User: The target is the ferrous iron transporter FeoA-like domain-containing protein from Vallitalea.

Target sequence: MTLDEGKNKEIFIVDDIKQNKKMKKRLQDMGLTKGTSIKILSNNTGGSFILNIRGSRVVIGKTVAEKIYVQPSKHKVFNLNAVGNAC

Starting minibinder: GPETIPVTVERPLSLQEAIVLLVQEALRRMRSSQRVARFRVRARVAGRPVTHRIRIERDPDDPRVFRATAVPERRDGANGEANTTLSMLFLVPQ

Predicted complex (target, then binder):
């Protein structure tokens, strides 16, 4: 499935990125590497996705999310790392 | 000086969600010739006026990648949430 099909608060494992080499490298540098878990924080903030990747917040558009292939996580991965002082 | 952008939010959003919408509006106003743009954006969040300075930088290697920071313009008393700097990376369609 693609990441744009995911629901809020769901966790996914990155499988593949179907983008040109530059964009794929950029996404991988932000933590979108095969096997990495990501959480969807919002799937429709102004037509964009807010993701949590290793505690960092990344915002991507729908057309980028459509090119990121993922598998649903069979386990809930609890990540306590936070970016900023939201607690 | 930086352009002031008013934004009205029709439903309650988290501060983070509101800031993402403000950055998206600022991106729509950024000219293609600009490498760096700065905006002042005013919004109402939970009935309170909130102003952020937004700096948007176009990635030198990929024109679809933007880096944005949103910094509260002033500390409005003891509200720690209003003083949070958010750093975001945007990937937009070509």
């Amino acid at each position: 499935m693609t990441l744009d099909e995911g629901k809020n608060k769901e966790i996914f494992i990155v499988d593949d990125i179907k983008q040109n080499k530059k964009m794929k490298k950029r996404l991988q540098d932000m933590g979108l590497t095969k096997g990495t878990s990501i959480k969807i924080l919002s799937n429709n903030t102004g037509g964009s996705f807010i993701l949590n990747i290793r505690g960092s917040r990344v915002v991507i558009g729908k057309t980028v999310a459509e090119k990121i292939y993922v598998q649903p996580s069979k386990h809930k991965v609890f990540n306590l790392n936070a970016v900023g002082n939201a607690c | 000086g930086p352009e002031t952008i008013p934004v009205t939010v029709e439903r309650p959003l988290s501060l983070q969600e509101a800031i993402v919408l403000l950055v998206q509006e600022a991106l729509r106003r950024m000219r293609s010739s600009q490498r760096v743009a700065r905006f002042r954006v005013r919004a109402r969040v939970a009935g309170r006026p909130v102003t952020h300075r937004i700096r948007i930088e176009r990635d030198p290697d990929d024109p679809r990648v933007f880096r944005a920071t949103a910094v509260p313009e002033r500390r409005d008393g003891a509200n720690g949430e209003a003083n949070t700097t958010l750093s975001m990376l945007f990937l937009v369609p070509q």

Expert: Every structure and outcome here is a computed prediction, with no measurement of binding behind it.

User: The first round mutates the binder from F to V at position 90. What happens?

Expert: F90, in the binder's fifth strand, rests against the target's V59. The mutation is computed to be unfavorable, and the model finds no reliable placement for the binder. Valine may be too small to replace the ring. The starting design remains the reference.

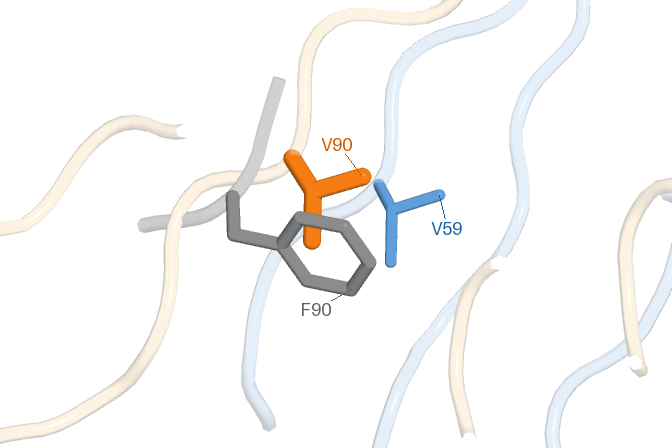
F to V at position 90 near the target's V59, with the old side chain gray, the new one orange and target residues blue. Only one of the repeated predictions is pictured each time, with dashes for its possible hydrogen bonds; some don't hold up in repeat predictions, and the text doesn't count them.

User: What about S to R at position 87?

Expert: S87, on the same strand, only grazes the target's R57. With arginine, the modelled interface improves greatly, and this becomes the reference. R87 lies against the target's M30 and hydrogen-bonds to its backbone, while its own backbone pairs with R57 and V59. The binder's T84 now reaches R57 and its L89 reaches M23, though its Q16 loses a hydrogen bond to R57. The long side chain probably anchors the strand pairing to the neighboring target helix.

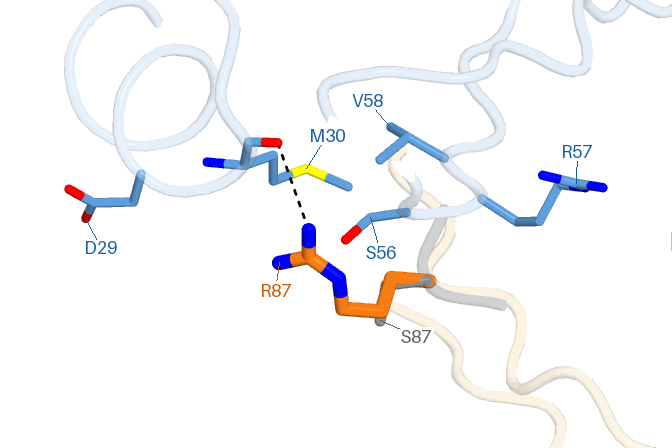
S to R at position 87, with the old binder laid onto the new pose, near target residues M30, R57 and V58.

User: And L to E at position 91?

Expert: In the reference, L91 on the fifth strand makes a backbone hydrogen bond to the target's T63. Glutamate is predicted to be advantageous and is carried forward. E91 keeps that bond and packs against the target's M23. In the binder's first helix, E17 gains contact with the target's S42, and Q24 moves its hydrogen bond from the backbone of G46 to that of T45. Position 91 may be partly exposed, which would suit a polar side chain.

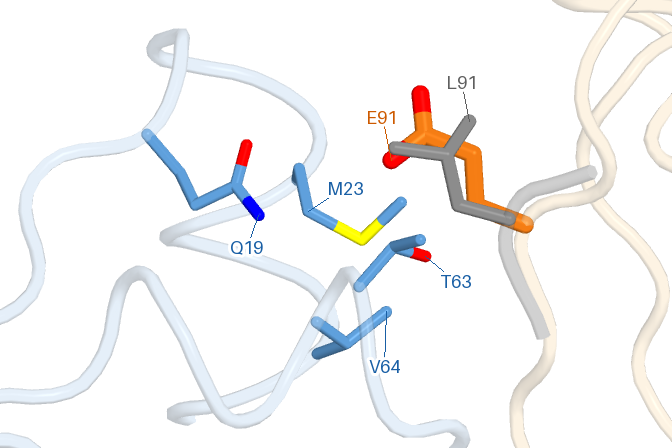
L to E at position 91, near target residues Q19, M23, T63 and V64.

User: How does R to M at position 67 fare?

Expert: R67, in the binder's fourth strand, leans on the target's R26 although both are positively charged. The mutant is far less likely to bind, by the model, so R67 stays. No dependable pose emerges. Removing a like charge might be expected to help, and the contacts do not explain why it fails to.

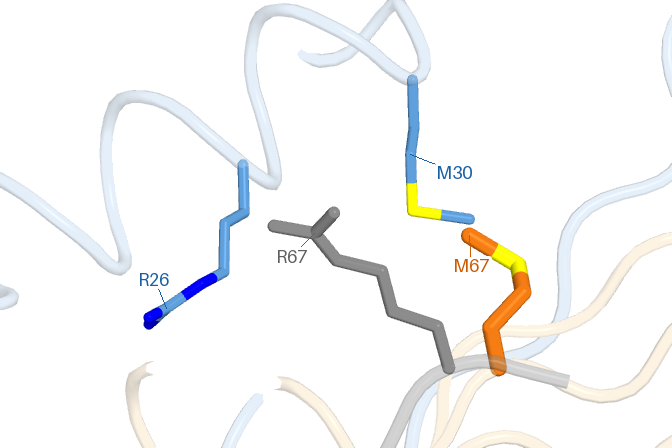
R to M at position 67, with the variant laid onto the earlier pose, near target residues R26 and M30.

User: What does Q to M at position 24 do?

Expert: Q24, in the binder's first helix, hydrogen-bonds to the target's S48 and the backbone of T45. Methionine is predicted to be tolerated, with no real gain, so the reference is unchanged. M24 makes neither bond and merely brushes S48. Those bonds seem dispensable, at least when the replacement has a similar length.

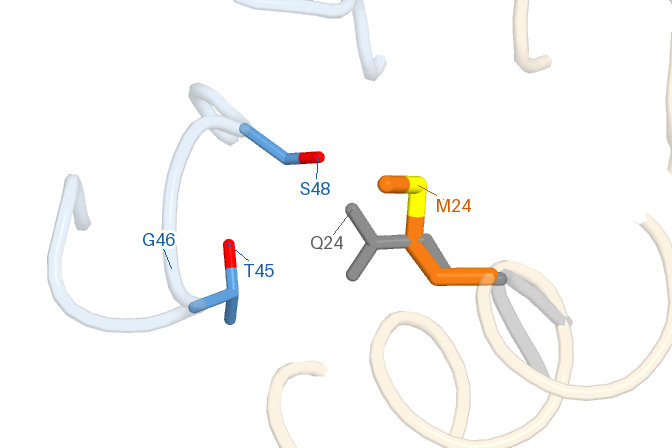
Q to M at position 24, near target residues T45, G46 and S48.

User: Suppose the reference goes from R to S at position 87.

Expert: R87 sits against the target's M30 and pairs through its backbone with R57 and V59. The reversal is computed to be strongly unfavorable, and arginine is kept. The model can no longer place the binder with confidence. Serine could make the same backbone bonds, so the arginine side chain is probably what steadies this arrangement.

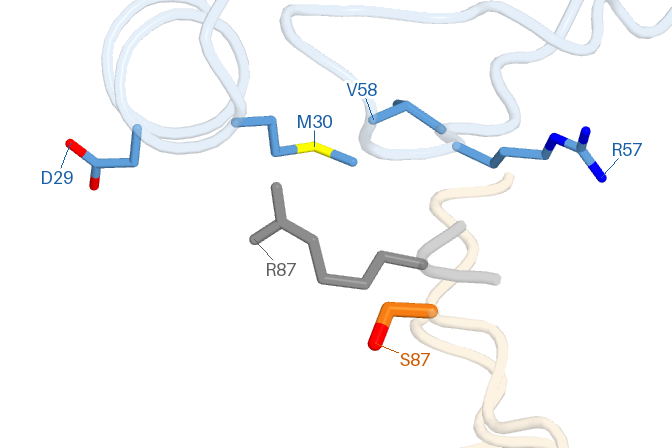
R to S at position 87, near target residues D29, M30, R57 and V58.

User: What comes of D to E at position 61?

Expert: D61, in a binder loop, forms a salt bridge with the target's K22. The modelled interface is essentially unchanged, and D61 stays. E61 preserves the bridge and adds some packing against K22. A flexible lysine can presumably meet an acid of either length.

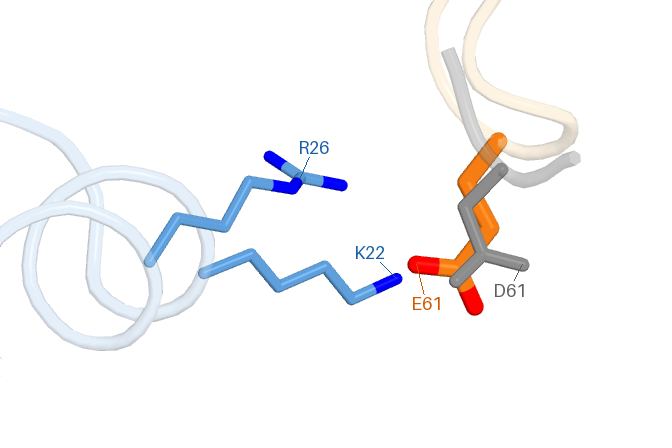
D to E at position 61, near target residues K22 and R26.

User: And E to S at position 91?

Expert: E91 touches the target's M23 and bonds through its backbone to T63. With serine, the binder is about as likely to bind, by the model, so the reference keeps E91. S91 retains the T63 bond but not the M23 contact, and the binder's L89 loses touch with the target's R26. Apparently neither glutamate's charge nor its packing is essential.

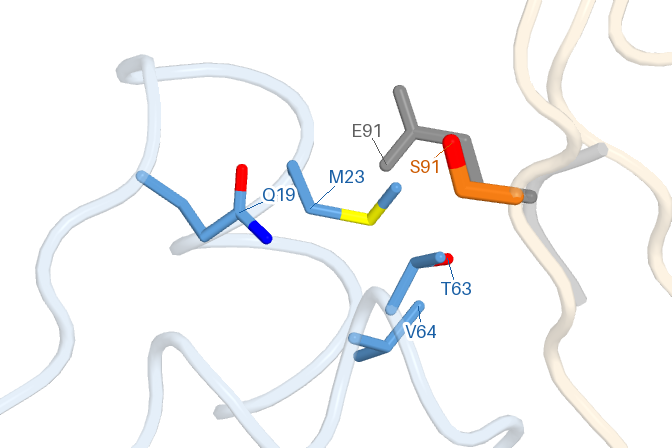
E to S at position 91, near target residues Q19, M23, T63 and V64.

User: How about Q to N at position 24?

Expert: Q24 hydrogen-bonds to the target's S48 and T45 backbone. The modelled interface deteriorates, and glutamine is retained. N24 still bonds to T45 but no longer to S48, while the binder's E91 gains a salt bridge with the target's K67. Since methionine is tolerated without either hydrogen bond, asparagine's shorter reach is a likelier cause than the missing bond alone.

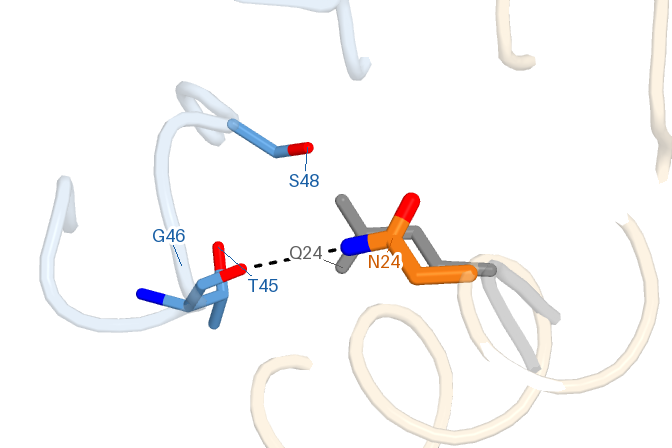
Q to N at position 24, near target residues T45, G46 and S48.

User: What is the effect of L to A at position 89?

Expert: L89, on the fifth strand, nestles among M23, R26, L27 and M30 of the target's helix, and its backbone pairs with V59 and G61. Alanine is predicted to be severely damaging and is not adopted. The mutant has no trustworthy pose. A methyl group would probably leave this largely hydrophobic pocket empty.

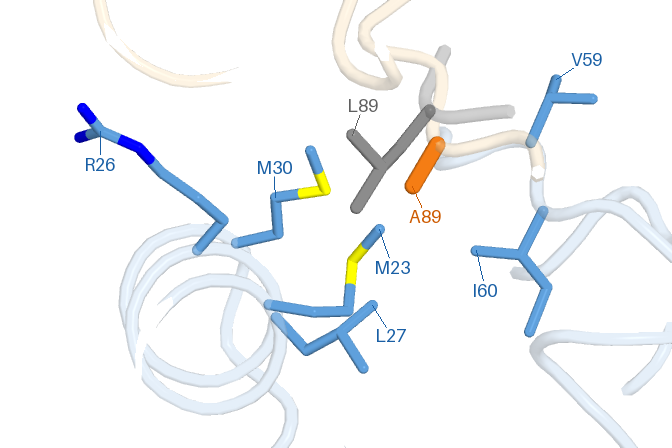
L to A at position 89, near target residues M23, R26, L27, M30 and V59.

User: What happens with R to F at position 87?

Expert: R87 contacts the target's M30, with backbone bonds to R57 and V59. Phenylalanine makes the design much less likely to bind, by the model, so R87 remains. The pose shifts: F87 lies on the target's R57, and the binder's M88 takes over the M30 contact and V59 pairing. The binder's T84 and L86 leave R57, and its Q24 loses the T45 bond. The strand seems to slip out of register, suggesting that bulk cannot replace arginine's flexible chain and polar tip.

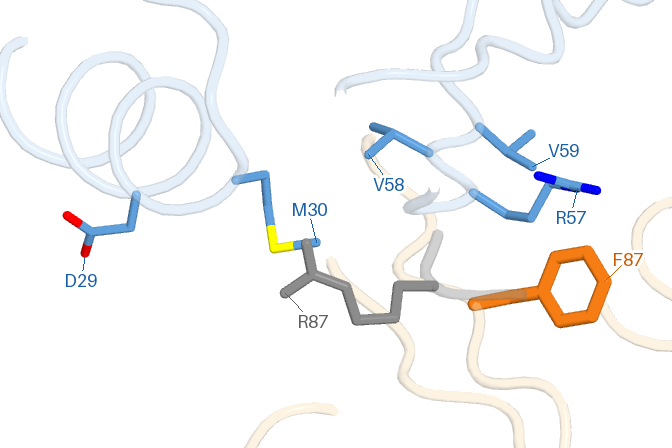
R to F at position 87, near target residues D29, M30, R57 and V59.

User: And F to Y at position 90?

Expert: In the reference, F90 lies over the target's G61. Tyrosine is computed to be highly unfavorable, so phenylalanine stays. No convincing pose is found. The added hydroxyl may lack room or a bonding partner. Given the earlier valine result, this position appears sensitive to both size and shape.

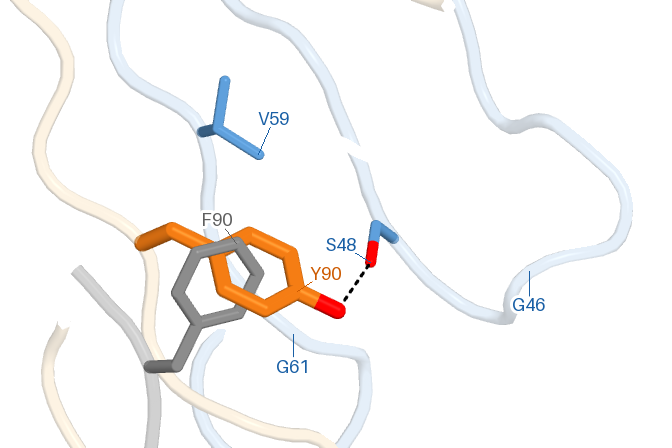
F to Y at position 90, near target residues G46, S48, V59 and G61.

User: How does M to L at position 88 turn out?

Expert: M88, also on the fifth strand, packs against the target's V59. The modelled interface deteriorates sharply, and the mutation is dropped. L88 still touches V59, but hydrogen bonds vanish between the binder's Q24 and the target's T45, and between the binder's E91 and the target's T63. Branched leucine may fit less well than pliable methionine, nudging the binder out of position.

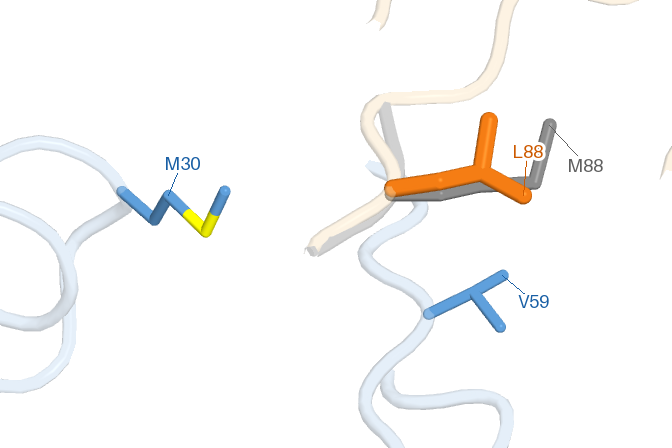
M to L at position 88, near target residues M30 and V59.

User: What about L to V at position 89?

Expert: L89 fills the space by the target's M23, R26, L27 and M30 while pairing with V59 and G61. The predicted damage is large, and the reference keeps leucine. V89 holds the pairing and touches M23, M30 and V64, but misses R26 and L27. The binder's T84 and R87 lose their links to the target's R57, although its Q16 gains contact with R57 and its E17 with I50. Like alanine, valine is probably too short for the pocket.

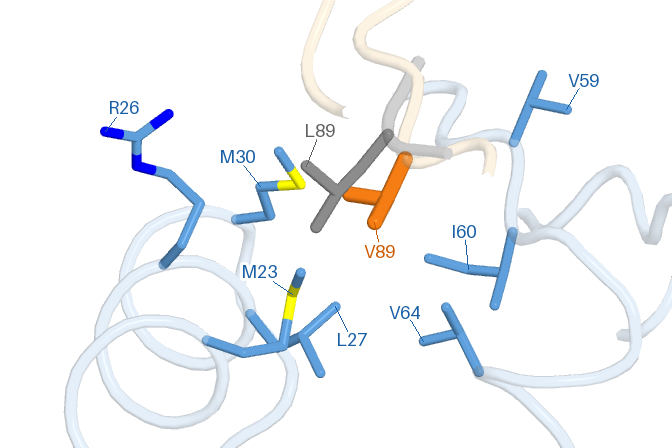
L to V at position 89, near target residues M23, R26, L27, M30 and V64.

User: What does E to I at position 91 give?

Expert: E91 has its contact with the target's M23 and its backbone bond to T63. Isoleucine is computed to be unfavorable, so E91 stays. I91 packs on M23 and V64 but loses the T63 bond. The binder's L89 comes away from the target's M23 and R26, and its Q24 trades the T45 bond for contact with G46. Both leucine and isoleucine trail glutamate while serine matches it, which suggests a preference for polarity here.

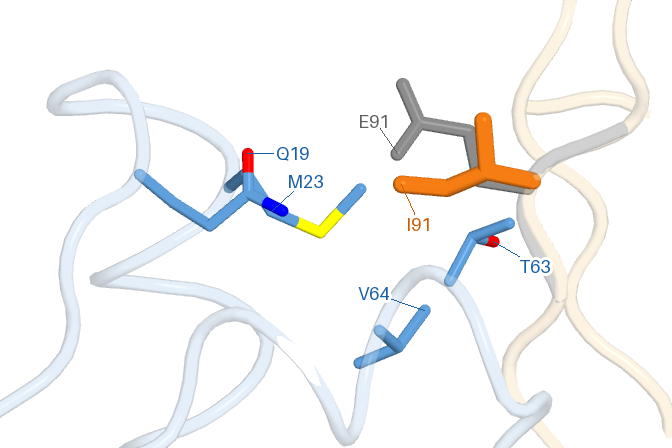
E to I at position 91, near target residues Q19, M23, T63 and V64.

User: And R to S at position 11?

Expert: R11, in a binder loop, has no consistent contact with the target. The mutant is more likely to bind, by the model, and becomes the reference. S11 makes no lasting contact either, but the binder's L13 now packs on the target's L41, and its E81 forms a salt bridge with the target's R57. The effect appears indirect, and the contacts do not reveal its cause.

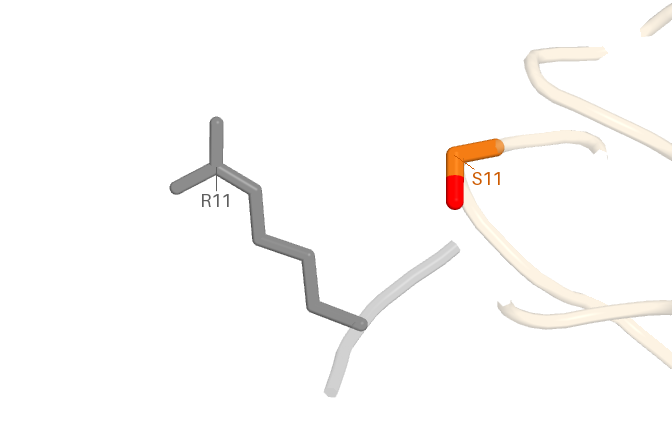
R to S at position 11, with the old binder laid onto the new pose and no target residue close enough to be drawn.

User: Which design comes out best overall?

Expert: It is the one carrying S to R at position 87, L to E at position 91 and R to S at position 11. Its interface is modelled with confidence, and it is predicted to be far more likely to bind than the starting design.

Final sequence: GPETIPVTVESPLSLQEAIVLLVQEALRRMRSSQRVARFRVRARVAGRPVTHRIRIERDPDDPRVFRATAVPERRDGANGEANTTLRMLFEVPQ

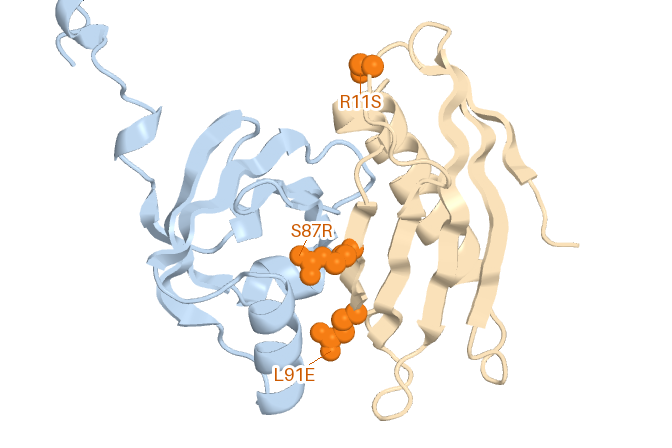
The whole final complex, with the target pale blue, the binder pale orange and side chains that differ from the start as orange spheres.

User: So what does this target want from a binder?

Expert: The predictions favor a binder strand that pairs with the target from R57 to G61, with positions 87 to 90 carrying the interface. They favor arginine at 87 against the target's M30, methionine at 88 on V59, leucine at 89 in the pocket of M23, R26, L27 and M30, and phenylalanine at 90 over V59 and G61.

Around that core there is more latitude: a polar residue at binder position 91, a long one at 24 and either acid at 61, facing the target's K22. Serine is preferred to arginine at 11, and arginine to methionine at 67, for reasons that remain unclear.

The predictions disfavor shortening the side chains at 24, 87 or 89, and placing a branched hydrophobic residue at 91. Within the core, even conservative swaps such as leucine at 88 or tyrosine at 90 are expected to be very costly.